Shaping a nanobody against a histidine kinase

Near the end of the target chain, a helix carries an isoleucine around which side chains from two nanobody loops and the framework gather. It belongs to a mostly helical site on a histidine kinase, of which this sequence may be a single domain.

Target: MKLPIIRQFYQTQTAENLEKTLEVLEAFSEFRGTTEEDLNVAGELITNICGALEVHQNVKNGQPERDALNAFAQKVLGSIDR

Starting nanobody: QVQLVESGGGLVQAGGSLRLSCAASGFRLIGATAAWFRRAPGKEREFVAAIFVGDGSTFYTDSVKGRFTISRDHAKNTVSLQMNSLRPEDTAVYYCATGSFITLERYWGQGTRVTVSA

Folding the sequences together gives this model.
Amino acid sequence: MKLPIIRQFYQTQTAENLEKTLEVLEAFSEFRGTTEEDLNVAGELITNICGALEVHQNVKNGQPERDALNAFAQKVLGSIDR
Amino acid sequence: QVQLVESGGGLVQAGGSLRLSCAASGFRLIGATAAWFRRAPGKEREFVAAIFVGDGSTFYTDSVKGRFTISRDHAKNTVSLQMNSLRPEDTAVYYCATGSFITLERYWGQGTRVTVSA
Repeated sequence: MKLPIIRQFYQTQTAENLEKTLEVLEAFSEFRGTTEEDLNVAGELITNICGALEVHQNVKNGQPERDALNAFAQKVLGSIDR
Repeated sequence: QVQLVESGGGLVQAGGSLRLSCAASGFRLIGATAAWFRRAPGKEREFVAAIFVGDGSTFYTDSVKGRFTISRDHAKNTVSLQMNSLRPEDTAVYYCATGSFITLERYWGQGTRVTVSA
């Protein structure tokens, strides 16, 4: 998970585009002929795009962008402890 | 139907090793966080290890760091826990859990029993 990449996805892409991209990447993960390296790259993209979608949701709910990124990181750590 | 199935538990002597596996069906782990929890008799369930399946980032509780390794296999749609240098206090039922860290929904397996004898 890379916060600078998450920020760039959030800043340059709509939530709609990111949601559709997740659908395509999840489909790709099941294609015949994909290599382990292909799947690793897809998994990294999926993880960062999910982060960007959370930032979009937090901003939509009224949080400033910087606070939304920090809240996402804390939420991820909190879900692991629970 | 979404399902998690753990395997690999058993009886092992202290100092030994076991490898637990968690296989998912009905969804792809690549978009999820996966974790192992354990419950010892008479105790509350505790967190052991977690992995962001997509990018492979891992987290461990302090008592297992250096001894346990969580890993994933995208092609097999599985998460594994390699447990080395086992101690009697590692005796517990181990549960695999997954969820989206975005929605915080979680699915749990039925558990696999690990017994570590002195």

Numbering is sequential along each chain and follows no antibody scheme. All structures and changes in binding are computed predictions, and none has been checked by experiment.

Of the binder's three recognition loops, CDR1 starts out against target Ser29 and Ile46, CDR2 reaches Met1, Glu44 and Ile80, and CDR3 extends from Cys50 to the terminal Arg82. Each variant is built on the best design so far, the parent sequence, and is compared with it.

What does L104W do in CDR3?

Result: The variant is predicted to bind better. Binder Leu104 rests against target Lys75, and tryptophan keeps that contact while reaching Ser79, a helical turn further on. Its broad ring probably covers more of the helix. Elsewhere, binder Phe52 gains target Ala73, while binder Ala50 loses Ile80. Trp104 is carried forward.

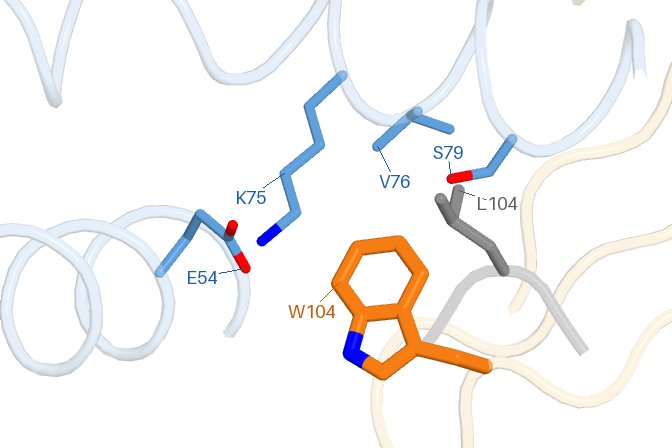
L104W beside target Glu54, Lys75, Val76 and Ser79, with the old side chain gray, the new one orange and target residues blue. These views use one predicted model apiece and draw its polar contacts as dashes; the text follows the consensus of the predictions, so the two can differ.

How does another tryptophan in the same loop, R106W, fare?

Result: This replacement is predicted to be harmful. Binder Arg106 donates a hydrogen bond to the backbone of target Ser79 and lies against Ser79, Ile80 and Arg82. The variant cannot be placed reliably on the target, so its contacts are unknown. A rigid ring may be a poor substitute for a flexible hydrogen-bond donor.

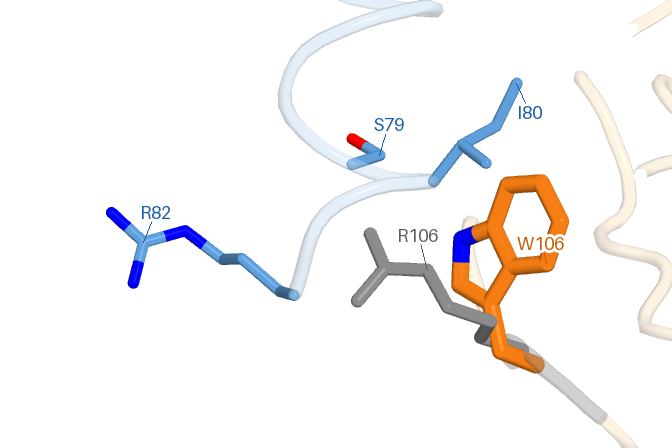
R106W with target Ser79, Ile80 and Arg82.

What happens when G54M gives a CDR2 glycine a side chain?

Result: The nanobody is predicted to bind far worse. Binder Gly54 forms a backbone-to-backbone hydrogen bond with target Glu44, whereas methionine yields no dependable model of the complex. Such a close approach may leave little room for a side chain, or require a bend that glycine adopts most easily.

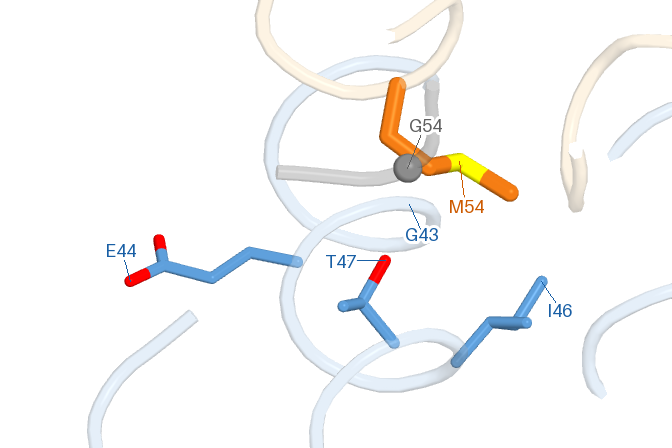
G54M near target Gly43, Glu44, Ile46 and Thr47.

What about A35E+G54S+S57I, spread over CDR1 and CDR2?

Result: The combination is predicted to be very harmful. In the parent sequence, Ala35 touches target Ile80, while Gly54 and Ser57 bond to the backbones of target Glu44 and Met1, respectively. No trustworthy arrangement emerges for the variant. A charge beside isoleucine, a lost glycine and a missing hydroxyl could each contribute, and their effects cannot be separated.

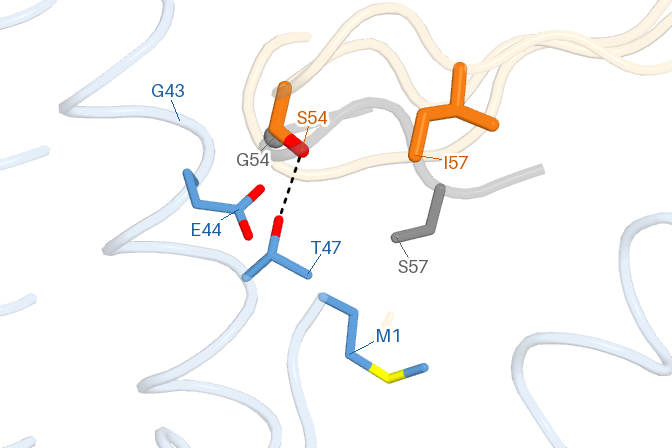
G54S+S57I with target Met1, Gly43, Glu44 and Thr47.

How does CDR2 respond to F52L, which exchanges a ring for a branched chain?

Result: The variant is predicted to bind far better and becomes the parent sequence. Binder Phe52 touches target Met1, Thr47, Phe72, Ala73 and Val76, whereas leucine meets Val76 and Ile80. Binder Phe37, Phe47 and Phe59 gain target Arg82, Asp81 and Ile80, respectively, though some other contacts lapse, including binder Phe101 with target Phe72. Removing the ring may let the nanobody settle differently against the target's last helix.

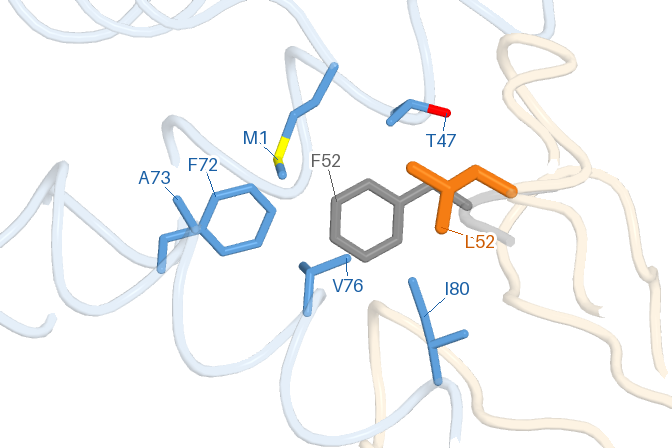
F52L among target Met1, Thr47, Phe72, Ala73, Val76 and Ile80.

What follows from R106T, a short polar side chain in CDR3?

Result: It is predicted to bind worse. Binder Arg106 bonds to the backbones of target Ser79 and Arg82, while threonine makes no lasting contact, presumably for lack of reach. The contacts just gained by binder Phe37, Phe47 and Phe59 also disappear.

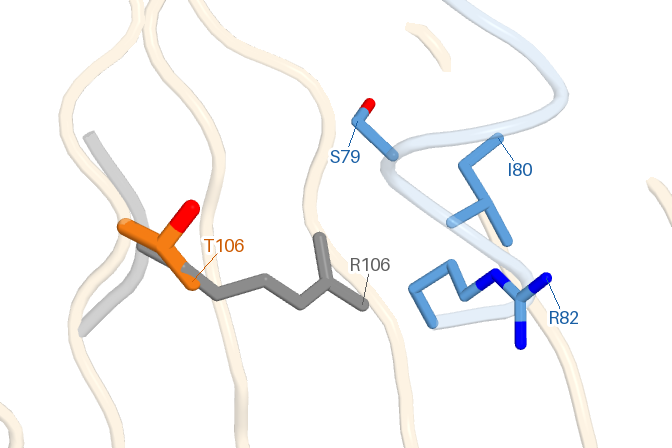
R106T beside target Ser79, Ile80 and Arg82.

And what does G99R do near the start of CDR3?

Result: The replacement is predicted to be helpful. Binder Gly99 has no consistent partner, but arginine lies against target Ser79 and bonds to the backbone of Arg82, where oxygen atoms plausibly suit its positive tip. Binder Arg28 gains a bond to the target Ser29 backbone, while binder Arg106 gives up its bond to Ser79. Arg99 joins the parent sequence.

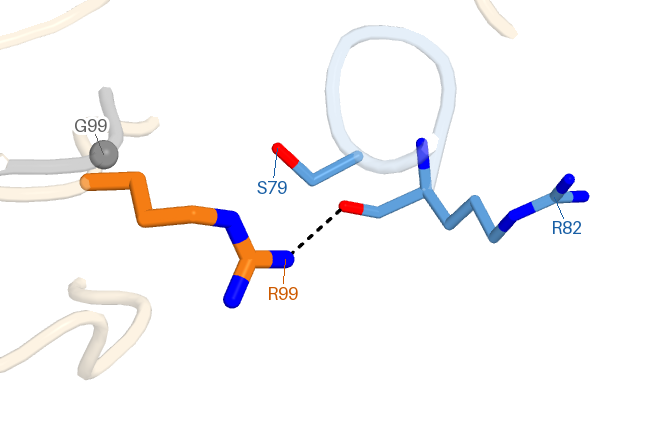
G99R with target Ser79 and Arg82.

How does a hydroxyl-bearing side chain fare in CDR2, with G54T?

Result: This variant is predicted to bind far worse. Threonine touches target Gly43 and forms a hydrogen bond with Thr47, but glycine's backbone bond to Glu44 is gone. Binder Ile102 also loses target Cys50. The new contacts apparently cannot repay the loss of the backbone fit.

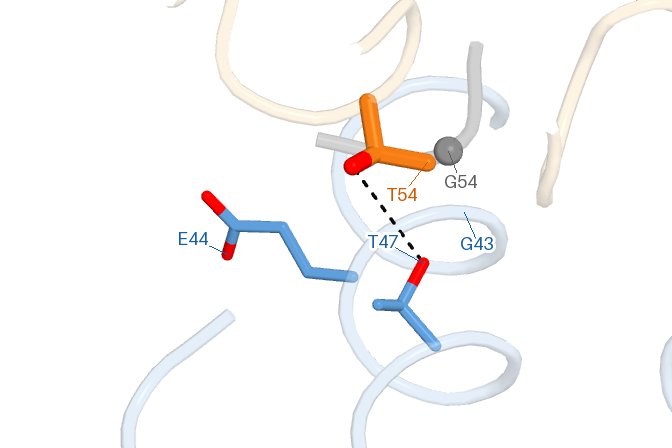
G54T beside target Gly43, Glu44 and Thr47.

With Arg99 in the binder, what comes of restoring the CDR2 ring through L52F?

Result: The reversal is predicted to be harmful. Both side chains touch target Val76 and Ile80, so the local contacts do not explain it. Further away, binder Arg99 and Arg106 lose bonds to the backbones of target Arg82 and Ile80, respectively, and binder Trp104 loses Phe72. The ring's bulk may disturb how CDR3 sits.

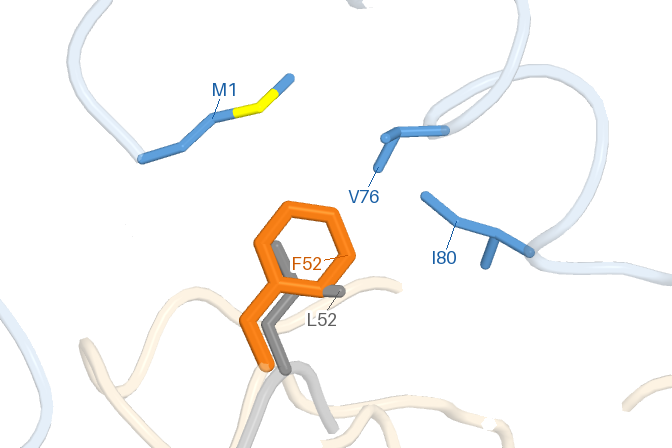
L52F near target Met1, Val76 and Ile80.

What is the effect of R106Q, which puts a neutral amide in CDR3?

Result: The nanobody is predicted to bind far worse. Binder Arg106 bonds to the backbones of target Ile80 and Arg82. Glutamine instead touches Ile80 and Asp81 and bonds to the Asp81 backbone, while binder Arg99 loses its own bond to Arg82. This suggests that arginine's reach or charge matters more than simply having a hydrogen bond.

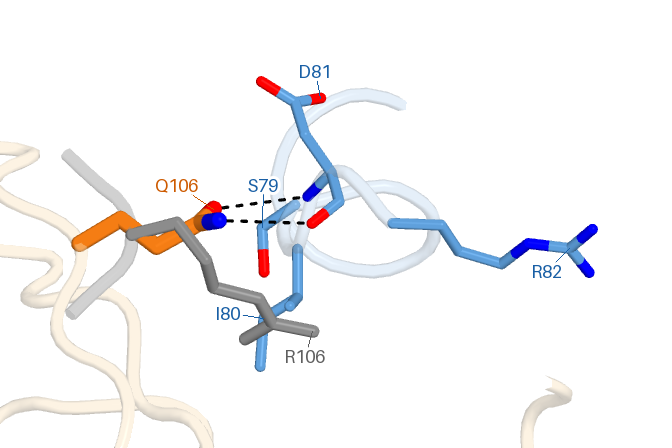
R106Q with target Ser79, Ile80, Asp81 and Arg82.

What happens when D55G removes a CDR2 side chain?

Result: The replacement is predicted to be harmful. Binder Asp55 bonds to the backbone of target Met1, whereas glycine only grazes Gly43, Glu44 and Thr47. Its neighbour Gly54 also loses the bond to target Glu44. Aspartate may hold this turn in place, its negative charge suiting the target's amino terminus.

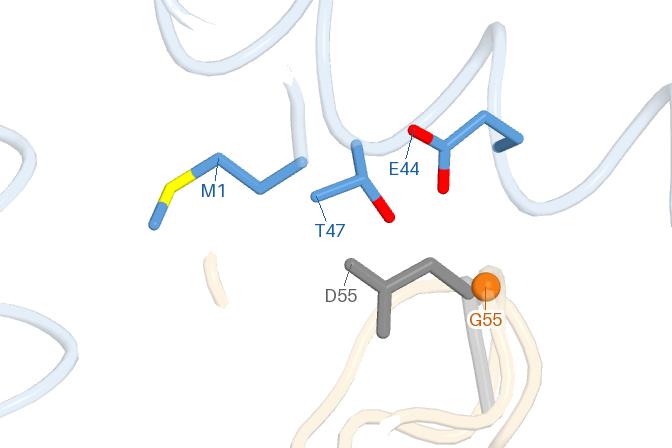
D55G near target Met1, Glu44 and Thr47.

How does the smaller, more polar side chain of L52T behave?

Result: The variant is predicted to bind worse. Binder Leu52 touches target Val76 and Ile80, but threonine finds no stable partner. The bonds from binder Gly54 and Asp55 to target Glu44 and Met1 vanish too. Threonine branches right beside the backbone, and that shape may unsettle CDR2.

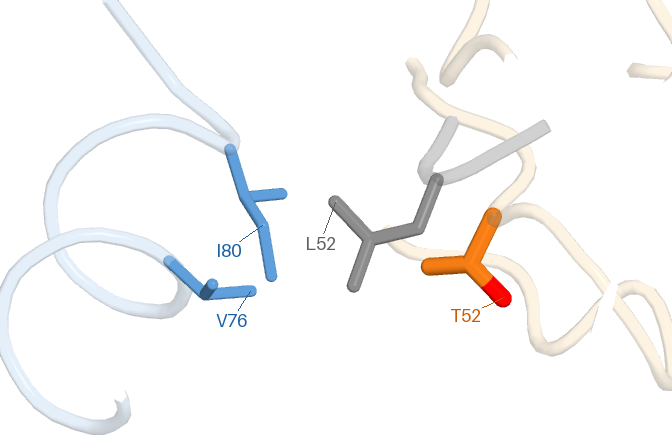
L52T beside target Val76 and Ile80.

What does R106T do now that the parent sequence contains Arg99?

Result: Here it is predicted to be very harmful. Arginine's bonds to the target Ile80 and Arg82 backbones are lost, and threonine again holds on to nothing. Binder Arg99 also loses its bond to Arg82, so it seems unable to stand in for Arg106. A new bond from binder Trp104 to target Glu54 does not make up the difference.

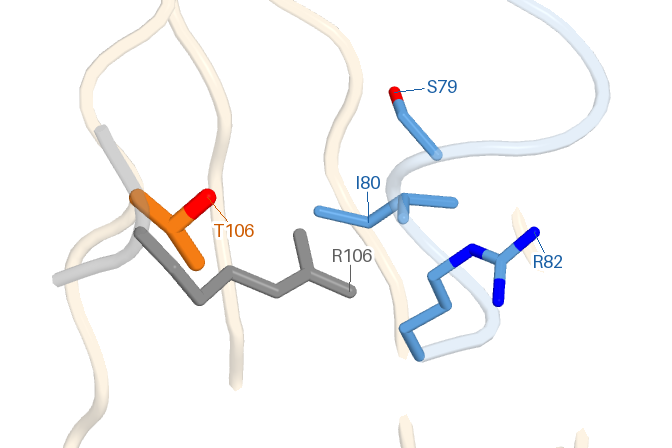
R106T with target Ser79, Ile80 and Arg82.

Turning to CDR1, what should we expect of I30Y?

Result: It is predicted to bind worse. Binder Ile30 sits among target Ser29, Gly43 and Ile46, and tyrosine keeps Ser29 and Ile46 but loses Gly43. Binder Arg28 also loses its hydrogen bonds to Ser29. The larger ring probably fits less well between these helices and shifts the loop.

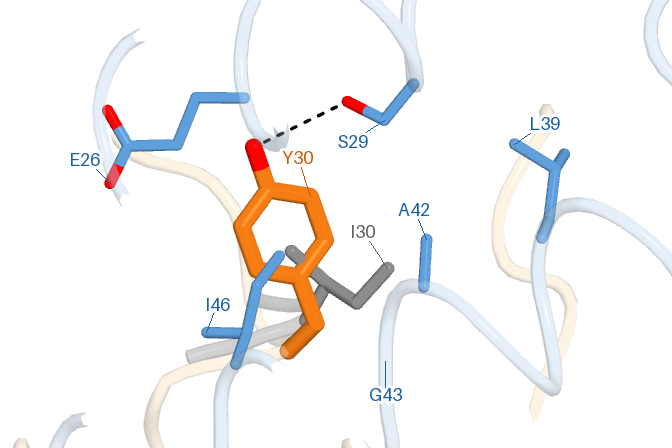
I30Y among target Glu26, Ser29, Leu39, Ala42, Gly43 and Ile46.

What about an amide in CDR2, with L52N?

Result: The replacement is predicted to be harmless, leaving binding about the same, and the parent sequence keeps leucine. Asparagine gives up target Val76 and Ile80 and merely brushes Thr47, so contacts do not explain the tolerance. It resembles leucine in length and branching, which suggests that shape matters more here than hydrophobicity.

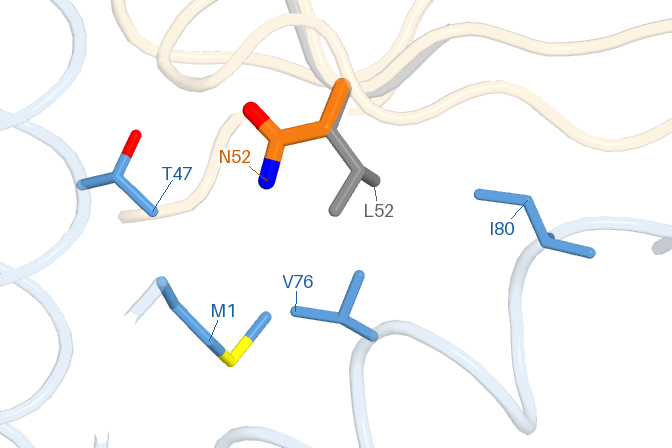
L52N near target Met1, Thr47, Val76 and Ile80.

How does CDR3 respond to the charge reversal R106D?

Result: The variant is predicted to bind worse. Arginine's bonds to the target Ile80 and Arg82 backbones give way to no persistent contact, and binder Phe37 and Phe59 lose Arg82 and Ile80, respectively. Aspartate is short and cannot donate hydrogen bonds to backbone oxygens, which likely accounts for the loss.

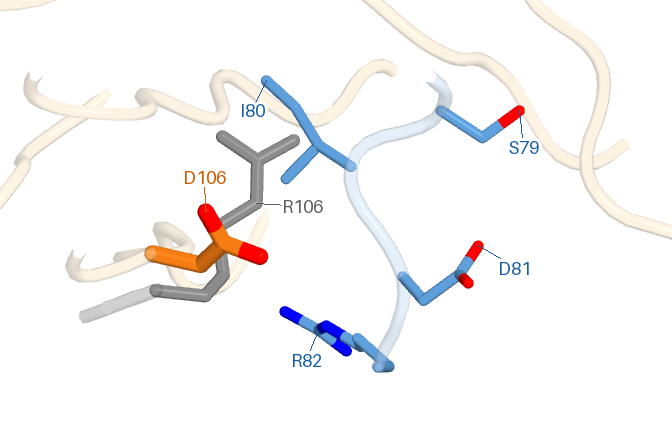
R106D with target Ser79, Ile80, Asp81 and Arg82.

What comes of changing CDR1 and CDR3 together, with G31L+R99S+F101L?

Result: The combination is predicted to bind better, and all three replacements are kept. Binder Gly31 only skims target Ile46, whereas leucine nestles against Leu22, Glu26 and Ile46. Binder Ser99 gives up arginine's bond to target Arg82 and scarcely reaches Ser79. Binder Leu101 retains phenylalanine's contacts with target Thr47 and Cys50 but not Val76, and binder Thr33 gains a bond to Ser79. Covering the hydrophobic patch beside CDR1 may outweigh the losses, but no replacement can be credited alone.

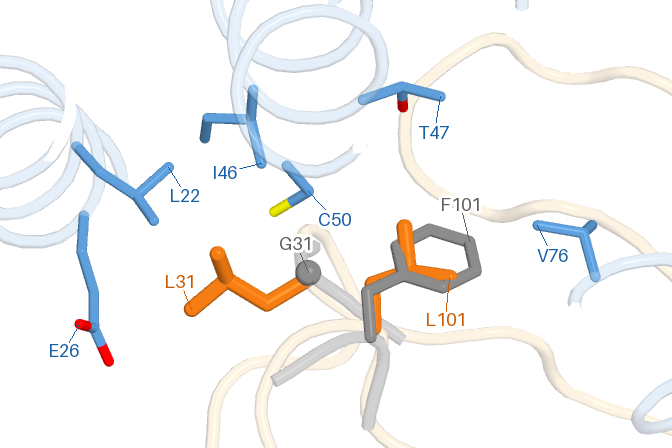
G31L+F101L among target Leu22, Glu26, Ile46, Thr47, Cys50 and Val76.

What does moving a methyl branch in CDR3 do, with I102L?

Result: The variant is predicted to bind about as well as the parent sequence, which keeps Ile102. Both side chains touch target Leu22, and leucine also reaches Cys50. Either hydrophobic shape appears to serve.

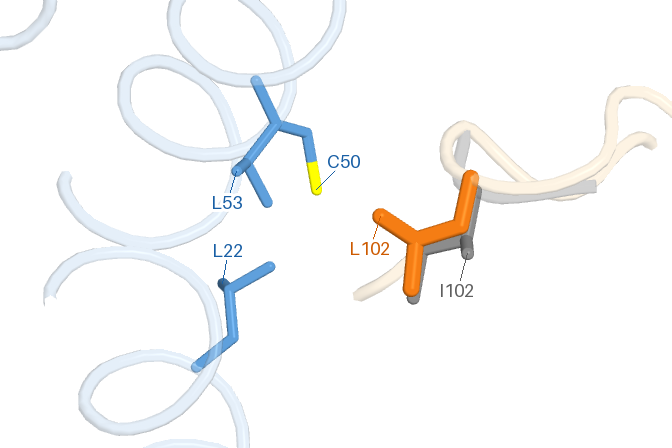
I102L beside target Leu22, Cys50 and Leu53.

The best design overall carries G31L+F52L+G99S+F101L+L104W. It is predicted to bind far better than the starting nanobody, and its interface is modelled with confidence.

Final nanobody: QVQLVESGGGLVQAGGSLRLSCAASGFRLILATAAWFRRAPGKEREFVAAILVGDGSTFYTDSVKGRFTISRDHAKNTVSLQMNSLRPEDTAVYYCATSSLITWERYWGQGTRVTVSA

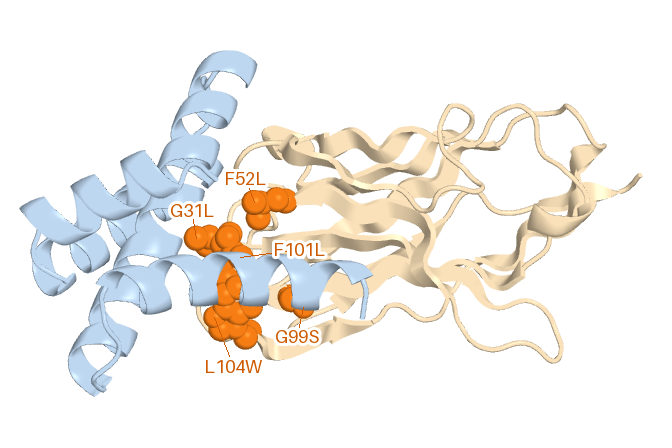
The final complex, with the target pale blue, the binder pale orange and side chains that differ from the start as orange spheres.

What, then, does this target want from a binder? The predictions favor hydrogen bonds to its backbone: from binder Gly54 to Glu44, from Asp55 to Met1, and from the long, positive Arg106 to the end of the target chain. Along the last helix they favor broad coverage by binder Trp104, with Phe37, Phe47 and Phe59 around target Ile80 to Arg82, although those phenylalanines are never varied. Binder position 52 does best with a medium side chain branched away from the backbone, leucine or asparagine.

Beside target Leu22, Ile46 and Cys50, the favored design places the aliphatic Ile30, Leu31, Leu101 and Ile102, with the two leucines supported only as a set with Ser99. The predictions argue against adding a side chain at binder position 54, removing that of Asp55, replacing Arg106, putting an aromatic ring at 30 or 52, or using threonine at 52.